# Substitutions in a nanobody against a RidA family protein

Our target is a RidA family protein from Bacteroidota: MRQNYSSGTVWENTLGYSRCVRVGNFIKVSGTTAVNEKGEITGDTVYEQCHIIFKKIEHALTMAGSSMDHVVSSRIYLTDINGWQEAGKAHAEVFNDVRPAATMVAVSALIDPRMLVEIEVEAFIHY

Our starting nanobody, numbered sequentially along its chain, is: QVQLQESGGGLVQPGGSLRLSCAASGFTFSDYAMSWVRQAPGEGREWVSVIDDRLNFTYYVDSVKGRFTIARDNVKNTLYLLMDSLKSDDTAVYYCAKVGYFDAPAGSTYWGQGTQVTVSS

Folding the sequences together gives this model.
Amino acid sequence: MRQNYSSGTVWENTLGYSRCVRVGNFIKVSGTTAVNEKGEITGDTVYEQCHIIFKKIEHALTMAGSSMDHVVSSRIYLTDINGWQEAGKAHAEVFNDVRPAATMVAVSALIDPRMLVEIEVEAFIHY
Amino acid sequence: QVQLQESGGGLVQPGGSLRLSCAASGFTFSDYAMSWVRQAPGEGREWVSVIDDRLNFTYYVDSVKGRFTIARDNVKNTLYLLMDSLKSDDTAVYYCAKVGYFDAPAGSTYWGQGTQVTVSS
């Protein structure tokens, strides 16, 4: 029992991906950046971008019938590792009670230089 | 305010050619992927082609490959679609679209008013 959730962008058909995928109680949310509802990259800092991203991830999880409470894994990709404290602060503010398994690393680039951070999560619904 | 204005549609015989244009304003044109989308009567919208200079990327739906060419002029803020070897199946309203990033919300794609292309024998 598998459901693919779409953002409605051309990229999903062009590159063969989904906004998120649910298989039974398991949910994977695709990598998310600080792009707002107008399609603009916003947030001037890693901290600000992380919070924008977490709101978008929460929305995607809700569309899939889940919530941030079900997050079991988070991966944070930074373009500059020196942003780790800002990303860690934002992560703690969102997940201090949920405490998912976490990875934080630097990468050489994200798709646009204005993107300072990209985050992906996995969730598992248990009753 | 994002504005997109398509032109260049018309009536053409099968095998003919058309060049569509889209004048863009209200955003930094070179920062965004741009796309052509078409909608035939009674059908949903179909993504036809995408161009993103920053990724050095172009895409065409299979039905138009080798016949259509997407191009852009970032100085004139203009998107083009060169359509050759037109078929009756290409009849549709063609829309210019400002395309968001991979994880953009659904509502972040902006559309023009469209231009009618009609291919009839």
């Amino acid at each position: 029992m598998r459901q693919n959730y779409s953002s409605g962008t051309v990229w999903e058909n062009t590159l063969g991906y989904s906004r998120c995928v649910r298989v039974g109680n398991f949910i994977k949310v695709s990598g998310t950046t600080a792009v707002n509802e107008k399609g603009e990259i916003t947030g001037d800092t890693v901290y600000e971008q992380c919070h924008i991203i977490f709101k978008k991830i929460e929305h995607a999880l809700t569309m899939a019938g889940s919530s941030m409470d079900h997050v079991v894994s988070s991966r944070i990709y930074l373009t500059d590792i020196n942003g780790w404290q800002e990303a860690g602060k934002a992560h703690a503010e969102v997940f201090n009670d949920v405490r998912p398994a976490a990875t934080m690393v630097a990468v050489s680039a994200l798709i646009d230089p204005r993107m300072l951070v990209e985050i992906e999560v996995e969730a598992f619904i248990h009753y | 305010q994002v504005q997109l204005q398509e032109s260049g549609g018309g009536l053409v015989q099968p095998g003919g050619s058309l060049r569509l244009s889209c004048a863009a304003s209200g955003f930094t044109f070179s920062d965004y992927a741009m796309s052509w989308v078409r909608q035939a009567p009674g059908e949903g919208r179909e993504w036809v082609s995408v161009i993103d200079d920053r990724l050095n990327f172009t895409y065409y739906v299979d039905s138009v490959k080798g016949r259509f060419t997407i191009a852009r002029d970032n100085v004139k803020n203009t998107l083009y679609l060169l359509m050759d070897s037109l078929k009756s199946d290409d009849t549709a309203v063609y829309y210019c679209a400002k395309v968001g990033y991979f994880d953009a919300p659904a509502g972040s794609t902006y559309w023009g008013q469209g231009t009618q292309v009609t291919v009839s024998s």

Every structure and outcome here comes from computation, and none from a binding experiment.

## Trial 1: V99R+Y101K

If you make V99R+Y101K in this binder, predicted binding goes down. In CDR3, Val99 rests against the target's Val10 and Trp11. Tyr101 touches target Val35, Ile41 and Met115 and hydrogen-bonds to Asp112 and Arg114. The variant has no reliable pose, but two positive charges plausibly suit these largely hydrophobic surfaces poorly.

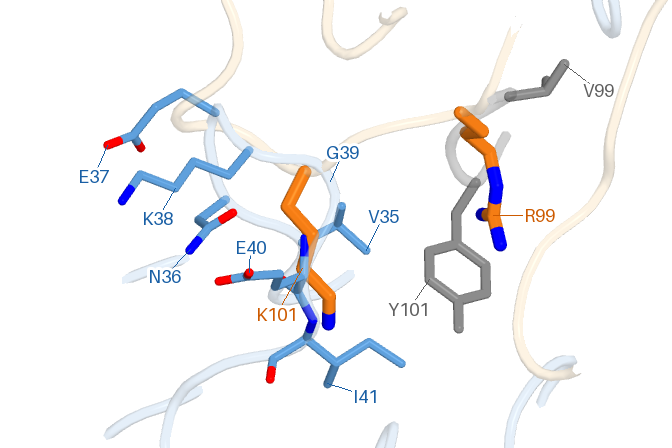
V99R+Y101K is laid onto the earlier pose near target Val35 to Ile41, with old side chains gray, new ones orange and target residues blue. Throughout, dashed lines are the polar contacts of just the one model drawn; a bond that most other predictions lack is treated as absent in the text.

## Trial 2: P105K

The P105K variant shows reduced predicted binding. The binder's Pro105 lies against target Asn36 and Glu37. You might expect lysine to pair with that glutamate, but the variant cannot be placed confidently, so the cause stays open.

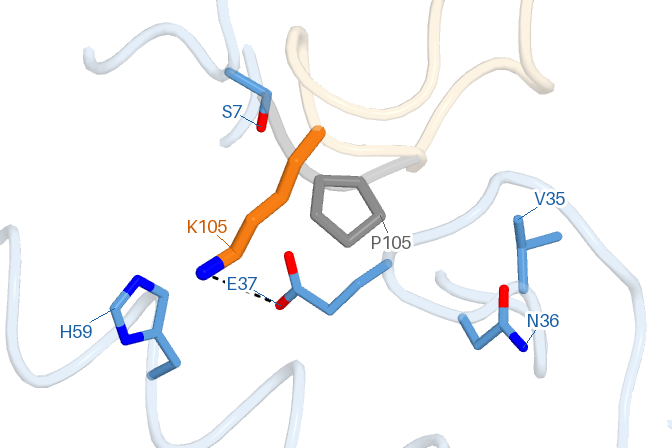
P105K appears with target Val35, Asn36 and Glu37.

## Trial 3: G100M+F102I

Relative to the running best, still the starting design, G100M+F102I is predicted to bind worse. The backbones of binder Gly100 and Phe102 hydrogen-bond to target Trp11 and Tyr17 respectively, and the phenyl ring meets target Trp11, Leu15 and Ile111. The new pose is uncertain. Losing glycine or adding a branched side chain may disturb the loop.

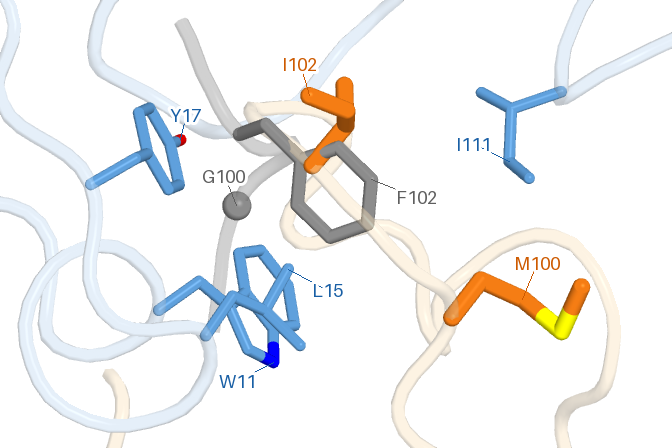
G100M+F102I appears with target Trp11, Leu15, Tyr17 and Ile111.

## Trial 4: F57I+D103I

It seems from the prediction that F57I+D103I binds less strongly than the running best. Phe57, in CDR2, covers target Trp11, Thr14 and Leu15. Asp103, in CDR3, hydrogen-bonds to target Thr33 and forms a salt bridge with Lys56. No dependable pose emerges, but isoleucine offers neither a broad ring nor a charge, and either loss could matter.

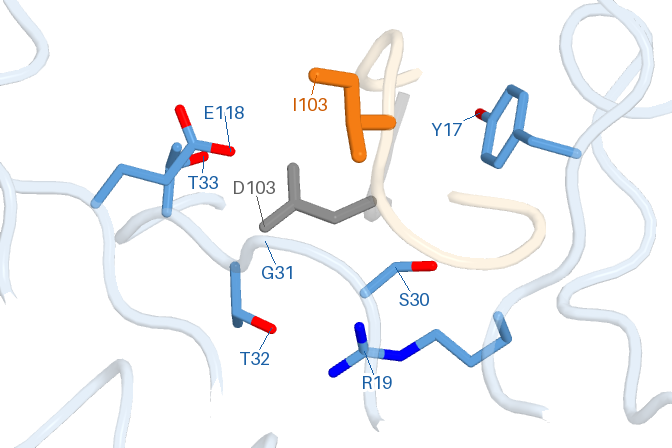
D103I is laid onto the earlier pose near target Tyr17, Thr32 and Thr33.

## Trial 5: D103L+P105H

If you make D103L+P105H, predicted binding stays about where it is. Leu103 gives up the aspartate's bonds to target Thr33 and Lys56, and instead leans on Tyr17 and bonds to it through its backbone. His105 leaves target Asn36 and Glu37 for Tyr17, Arg19 and the Gly31 backbone. These new contacts may offset the lost ones. We keep the starting design.

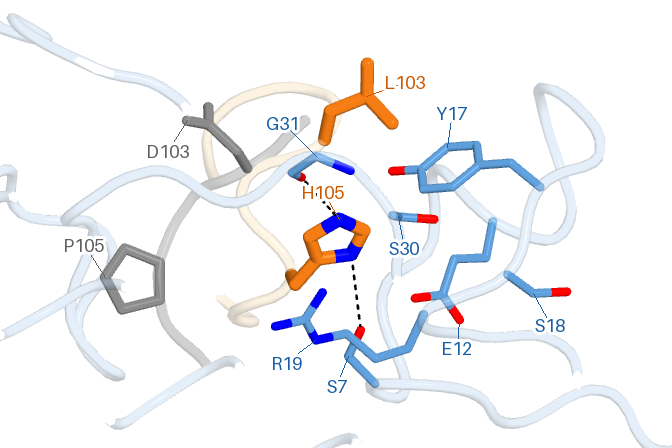
D103L+P105H appears near target Tyr17, Arg19 and Gly31, with the old binder laid onto the new pose.

## Trial 6: V99E+Y101H+S108G

The V99E+Y101H+S108G variant shows greatly improved predicted binding and becomes the running best. Glu99 keeps target Val10 but loses Trp11. His101 stays on target Val35 and Ile41, trading tyrosine's bonds to Asp112 and Arg114 for a backbone bond with Gly39. Where Ser108 touches target Lys38, Gly108 bonds to the Glu37 backbone.

Smaller residues may let CDR3 pair its main chain with this target loop, though we cannot credit any single substitution. Framework Trp47 also gains target Thr9 and Asn13.

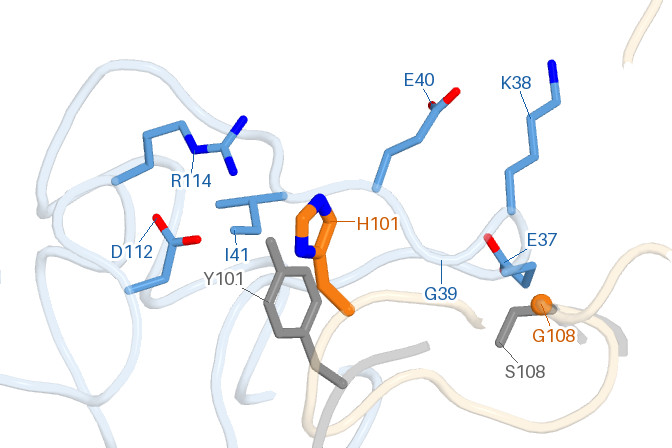
Y101H+S108G appears with target Glu37 to Ile41, Asp112 and Arg114.

## Trial 7: F102P+P105D

Relative to the running best, F102P+P105D is predicted to bind better, and we carry it forward. Pro102 keeps target Trp11 and Ile111 but loses Leu15 and Tyr17. Asp105 keeps target Glu37 but loses Asn36. Shedding contacts does not explain a gain. Perhaps relocating the proline favors the loop's bound shape.

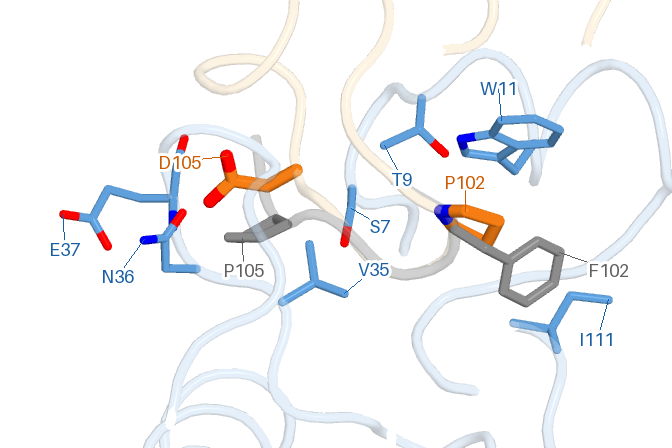
F102P+P105D appears with target Trp11, Asn36, Glu37 and Ile111.

## Trial 8: H101Y+P102F+D105P

As modelled, H101Y+P102F+D105P seems to bind far less strongly than the running best. These starting residues recover their original contacts, including the bonds from Tyr101 to target Asp112 and Arg114. But the backbone bond to target Gly39 goes, and binder Trp47 leaves target Thr9 and Asn13. That arrangement may be worth more than the restored contacts.

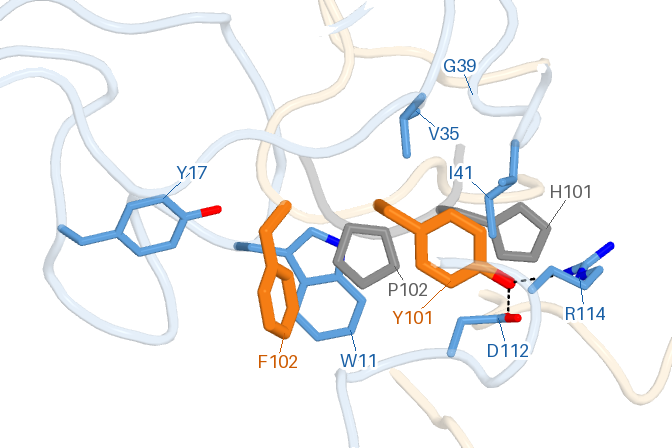
H101Y+P102F appears with target Trp11, Gly39, Asp112 and Arg114.

## Trial 9: D52F

If you make D52F, predicted binding falls sharply. Asp52, in CDR2, only grazes target Trp11. An aromatic neighbor for tryptophan sounds attractive, but the variant gives no trustworthy pose. The contacts leave this unexplained, although the aspartate might help shape CDR2.

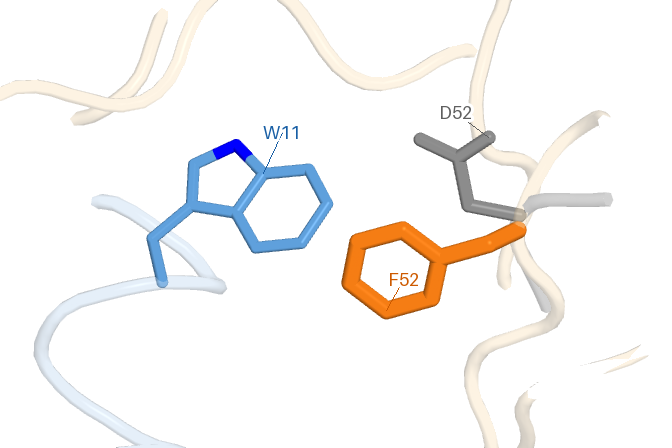
D52F is laid onto the earlier pose beside target Trp11.

## Trial 10: R54S+H101A+Y110F

The R54S+H101A+Y110F variant shows greatly reduced predicted binding. In CDR2, Ser54 loses arginine's salt bridge to target Asp112, and the bridge from binder Asp31 to target Arg114 disappears too. Ala101 keeps target Val35, Ile41 and the Gly39 bond but loses Glu40, while Phe110 loses only a faint touch on target Lys38. The missing charge pairs seem the likeliest cause.

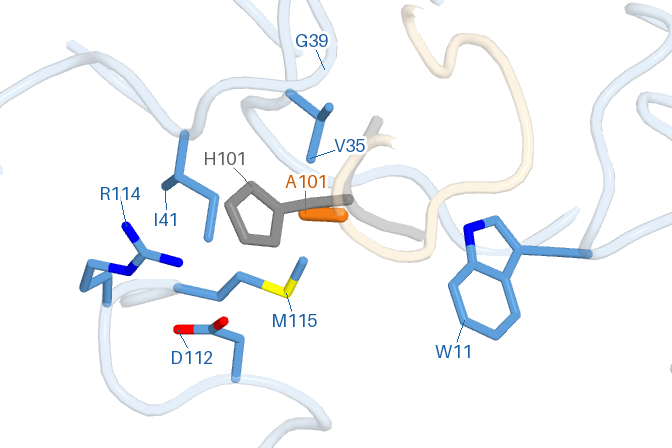
H101A appears with target Val35, Gly39 and Ile41.

## Trial 11: T58L

Relative to the running best, T58L is expected to bind better, so we keep it. Neither threonine nor leucine at this CDR2 position makes lasting contact with the target. The effect may be indirect, perhaps through the neighboring binder residues Phe57 and Tyr59.

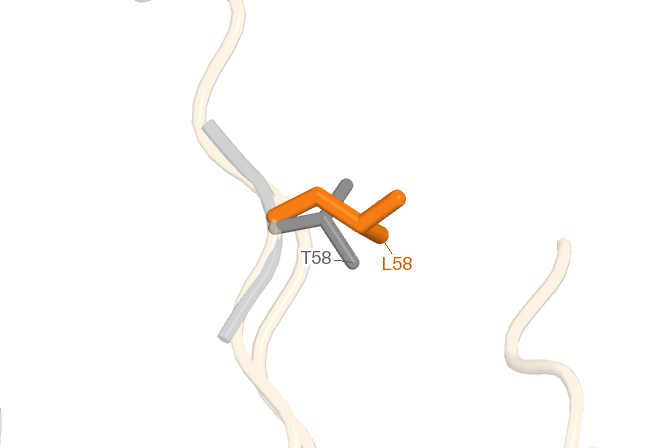
T58L appears with no target residue close enough to draw.

## Trial 12: R54Y

It seems from the prediction that R54Y binds much less strongly than the running best. Tyr54 lies against target Asp112 and Pro113, but the salt bridge to Asp112 is gone. This lone substitution suggests that Arg54's charge is valuable, even close to the target's own positive Arg114.

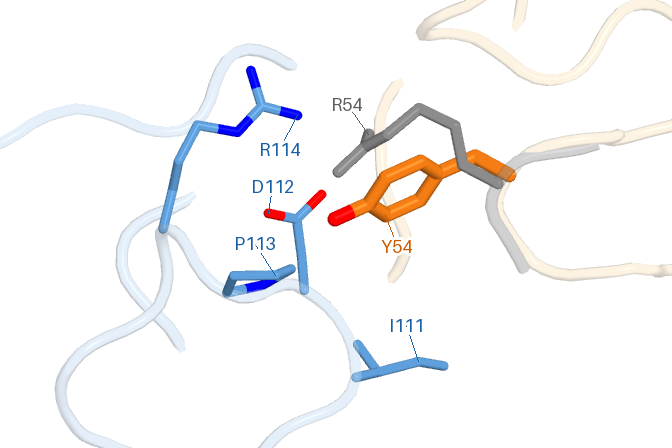
R54Y appears with target Ile111 to Arg114.

## Trial 13: L55F+G107Y+G108E

If you make L55F+G107Y+G108E, predicted binding goes down. Phe55, like leucine, touches target Ile111, and Glu108 keeps the backbone bond to target Glu37. Tyr107 reaches target Thr9, Trp11 and Gly39, where glycine only brushes Glu37. The added bulk may displace CDR3, since His101 loses target Val35 and Asp103 trades its backbone bond to target Lys56 for one to Tyr17.

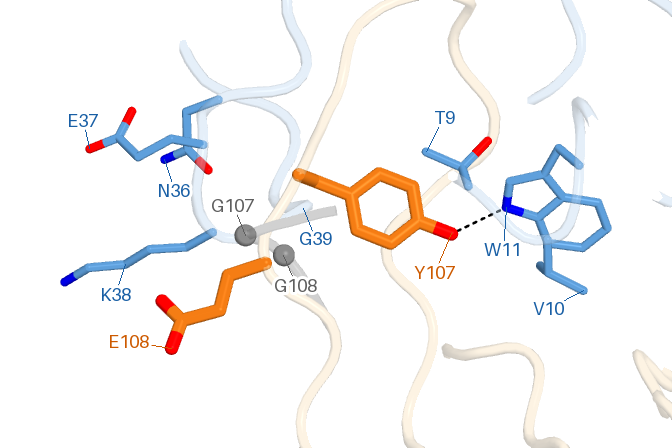
G107Y+G108E appears with target Thr9, Trp11, Glu37 and Gly39.

## Trial 14: V50I+F57T+D103Y

The V50I+F57T+D103Y variant shows much weaker predicted binding. Ile50 retains valine's contact with target Val10, but Thr57 loses target Trp11 and Leu15. Tyr103 abandons target Thr33 and Lys56 for Leu15 and Tyr17, and the pose shifts. Losing both aromatic packing and a polar anchor plausibly explains the drop.

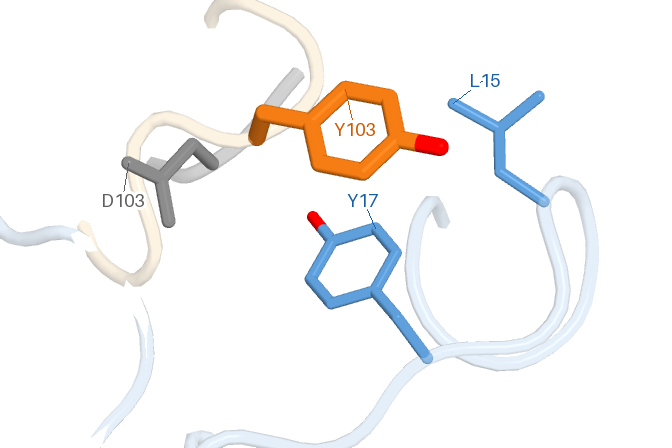
D103Y appears near target Leu15 and Tyr17, with the old binder laid onto the new pose.

## Trial 15: H101W+D105P+A106P

Relative to the running best, H101W+D105P+A106P is predicted to bind far worse. Trp101 reaches target Asp112 and Met115 but loses the Gly39 bond, and Pro105 adds packing along target Val35 to Glu37. Pro106, which has no amide hydrogen, loses alanine's backbone bond to target Ser7. The extra packing seems a poor trade for main-chain bonds.

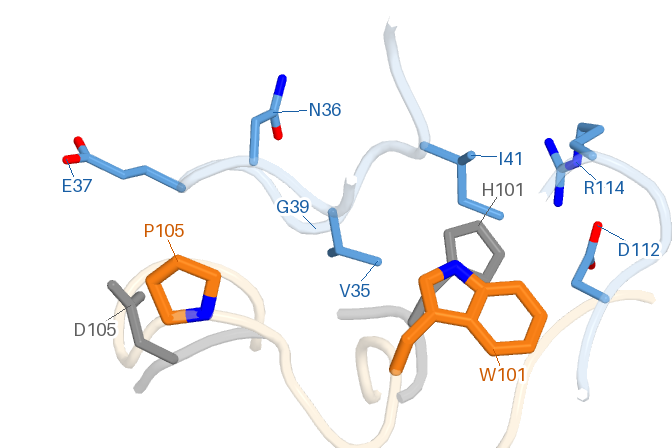
H101W+D105P appears with target Val35, Glu37, Gly39 and Asp112.

## Trial 16: Y59E+D103E

As modelled, Y59E+D103E seems to bind far less strongly than the running best. Glu59 loses tyrosine's contact with target Thr14. Glu103 keeps its charge yet loses target Thr33 and Lys56, making just a backbone bond to Tyr17, so side-chain length may matter. Binder Asp31 also loses its bridge to target Arg114.

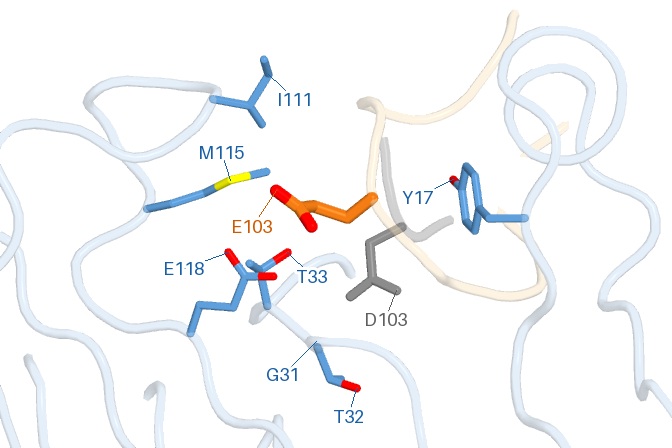
D103E appears with target Tyr17, Thr32 and Thr33.

## Trial 17: D52F+H101Y+D105P

If you make D52F+H101Y+D105P, predicted binding drops steeply. Phe52 now settles on target Trp11, Tyr101 bonds to target Asp112 and Arg114 while keeping Gly39, and Pro105 bonds to target Ser7. However, binder Asp31 loses target Arg114, and binder Ala106 loses target Ser7 and Gly8. Those losses may contribute, and D52F is unfavorable on its own. Keeping the Gly39 bond is evidently not enough.

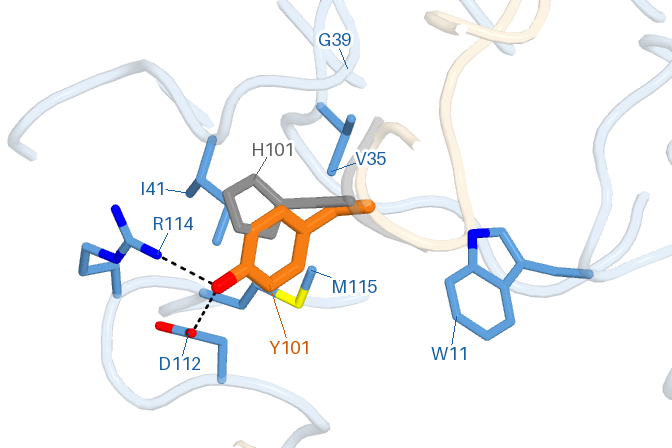
H101Y appears with target Gly39, Ile41, Asp112 and Arg114.

## What this target wants from a binder

The best design overall carries T58L+V99E+Y101H+F102P+P105D+S108G. Its interface is modelled confidently, and it is predicted to bind far better than the start.

Its sequence is: QVQLQESGGGLVQPGGSLRLSCAASGFTFSDYAMSWVRQAPGEGREWVSVIDDRLNFLYYVDSVKGRFTIARDNVKNTLYLLMDSLKSDDTAVYYCAKEGHPDADAGGTYWGQGTQVTVSS

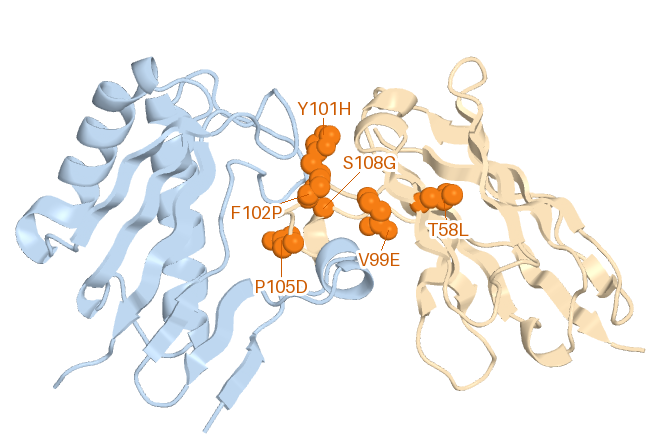
The final complex shows the target in pale blue and the binder in pale orange, with substituted side chains as orange spheres.

The predictions favor hydrophobic cover for the target's helical Val10, Trp11, Thr14 and Leu15, supplied here largely by binder Trp47, Phe57, Tyr59 and Pro102. They also favor charge pairs: binder Arg54 with target Asp112, binder Asp31 with target Arg114, and binder Asp103 with target Lys56. Of these, only Arg54 is tested alone, and Asp103 can give way to leucine when His105 accompanies it.

In CDR3, they favor main-chain bonds from His101, Ala106 and Gly108 to target Gly39, Ser7 and Glu37 respectively, in a loop that also carries Glu99 and Asp105. That evidence comes from combined substitutions. Leu58 is favored without a lasting target contact.

They disfavor phenylalanine at binder position 52 and losing the charge at 54. In combinations, they also disfavor removing the rings at 57 or 59, enlarging His101 or crowding 107 and 108, even where bulkier side chains make new contacts.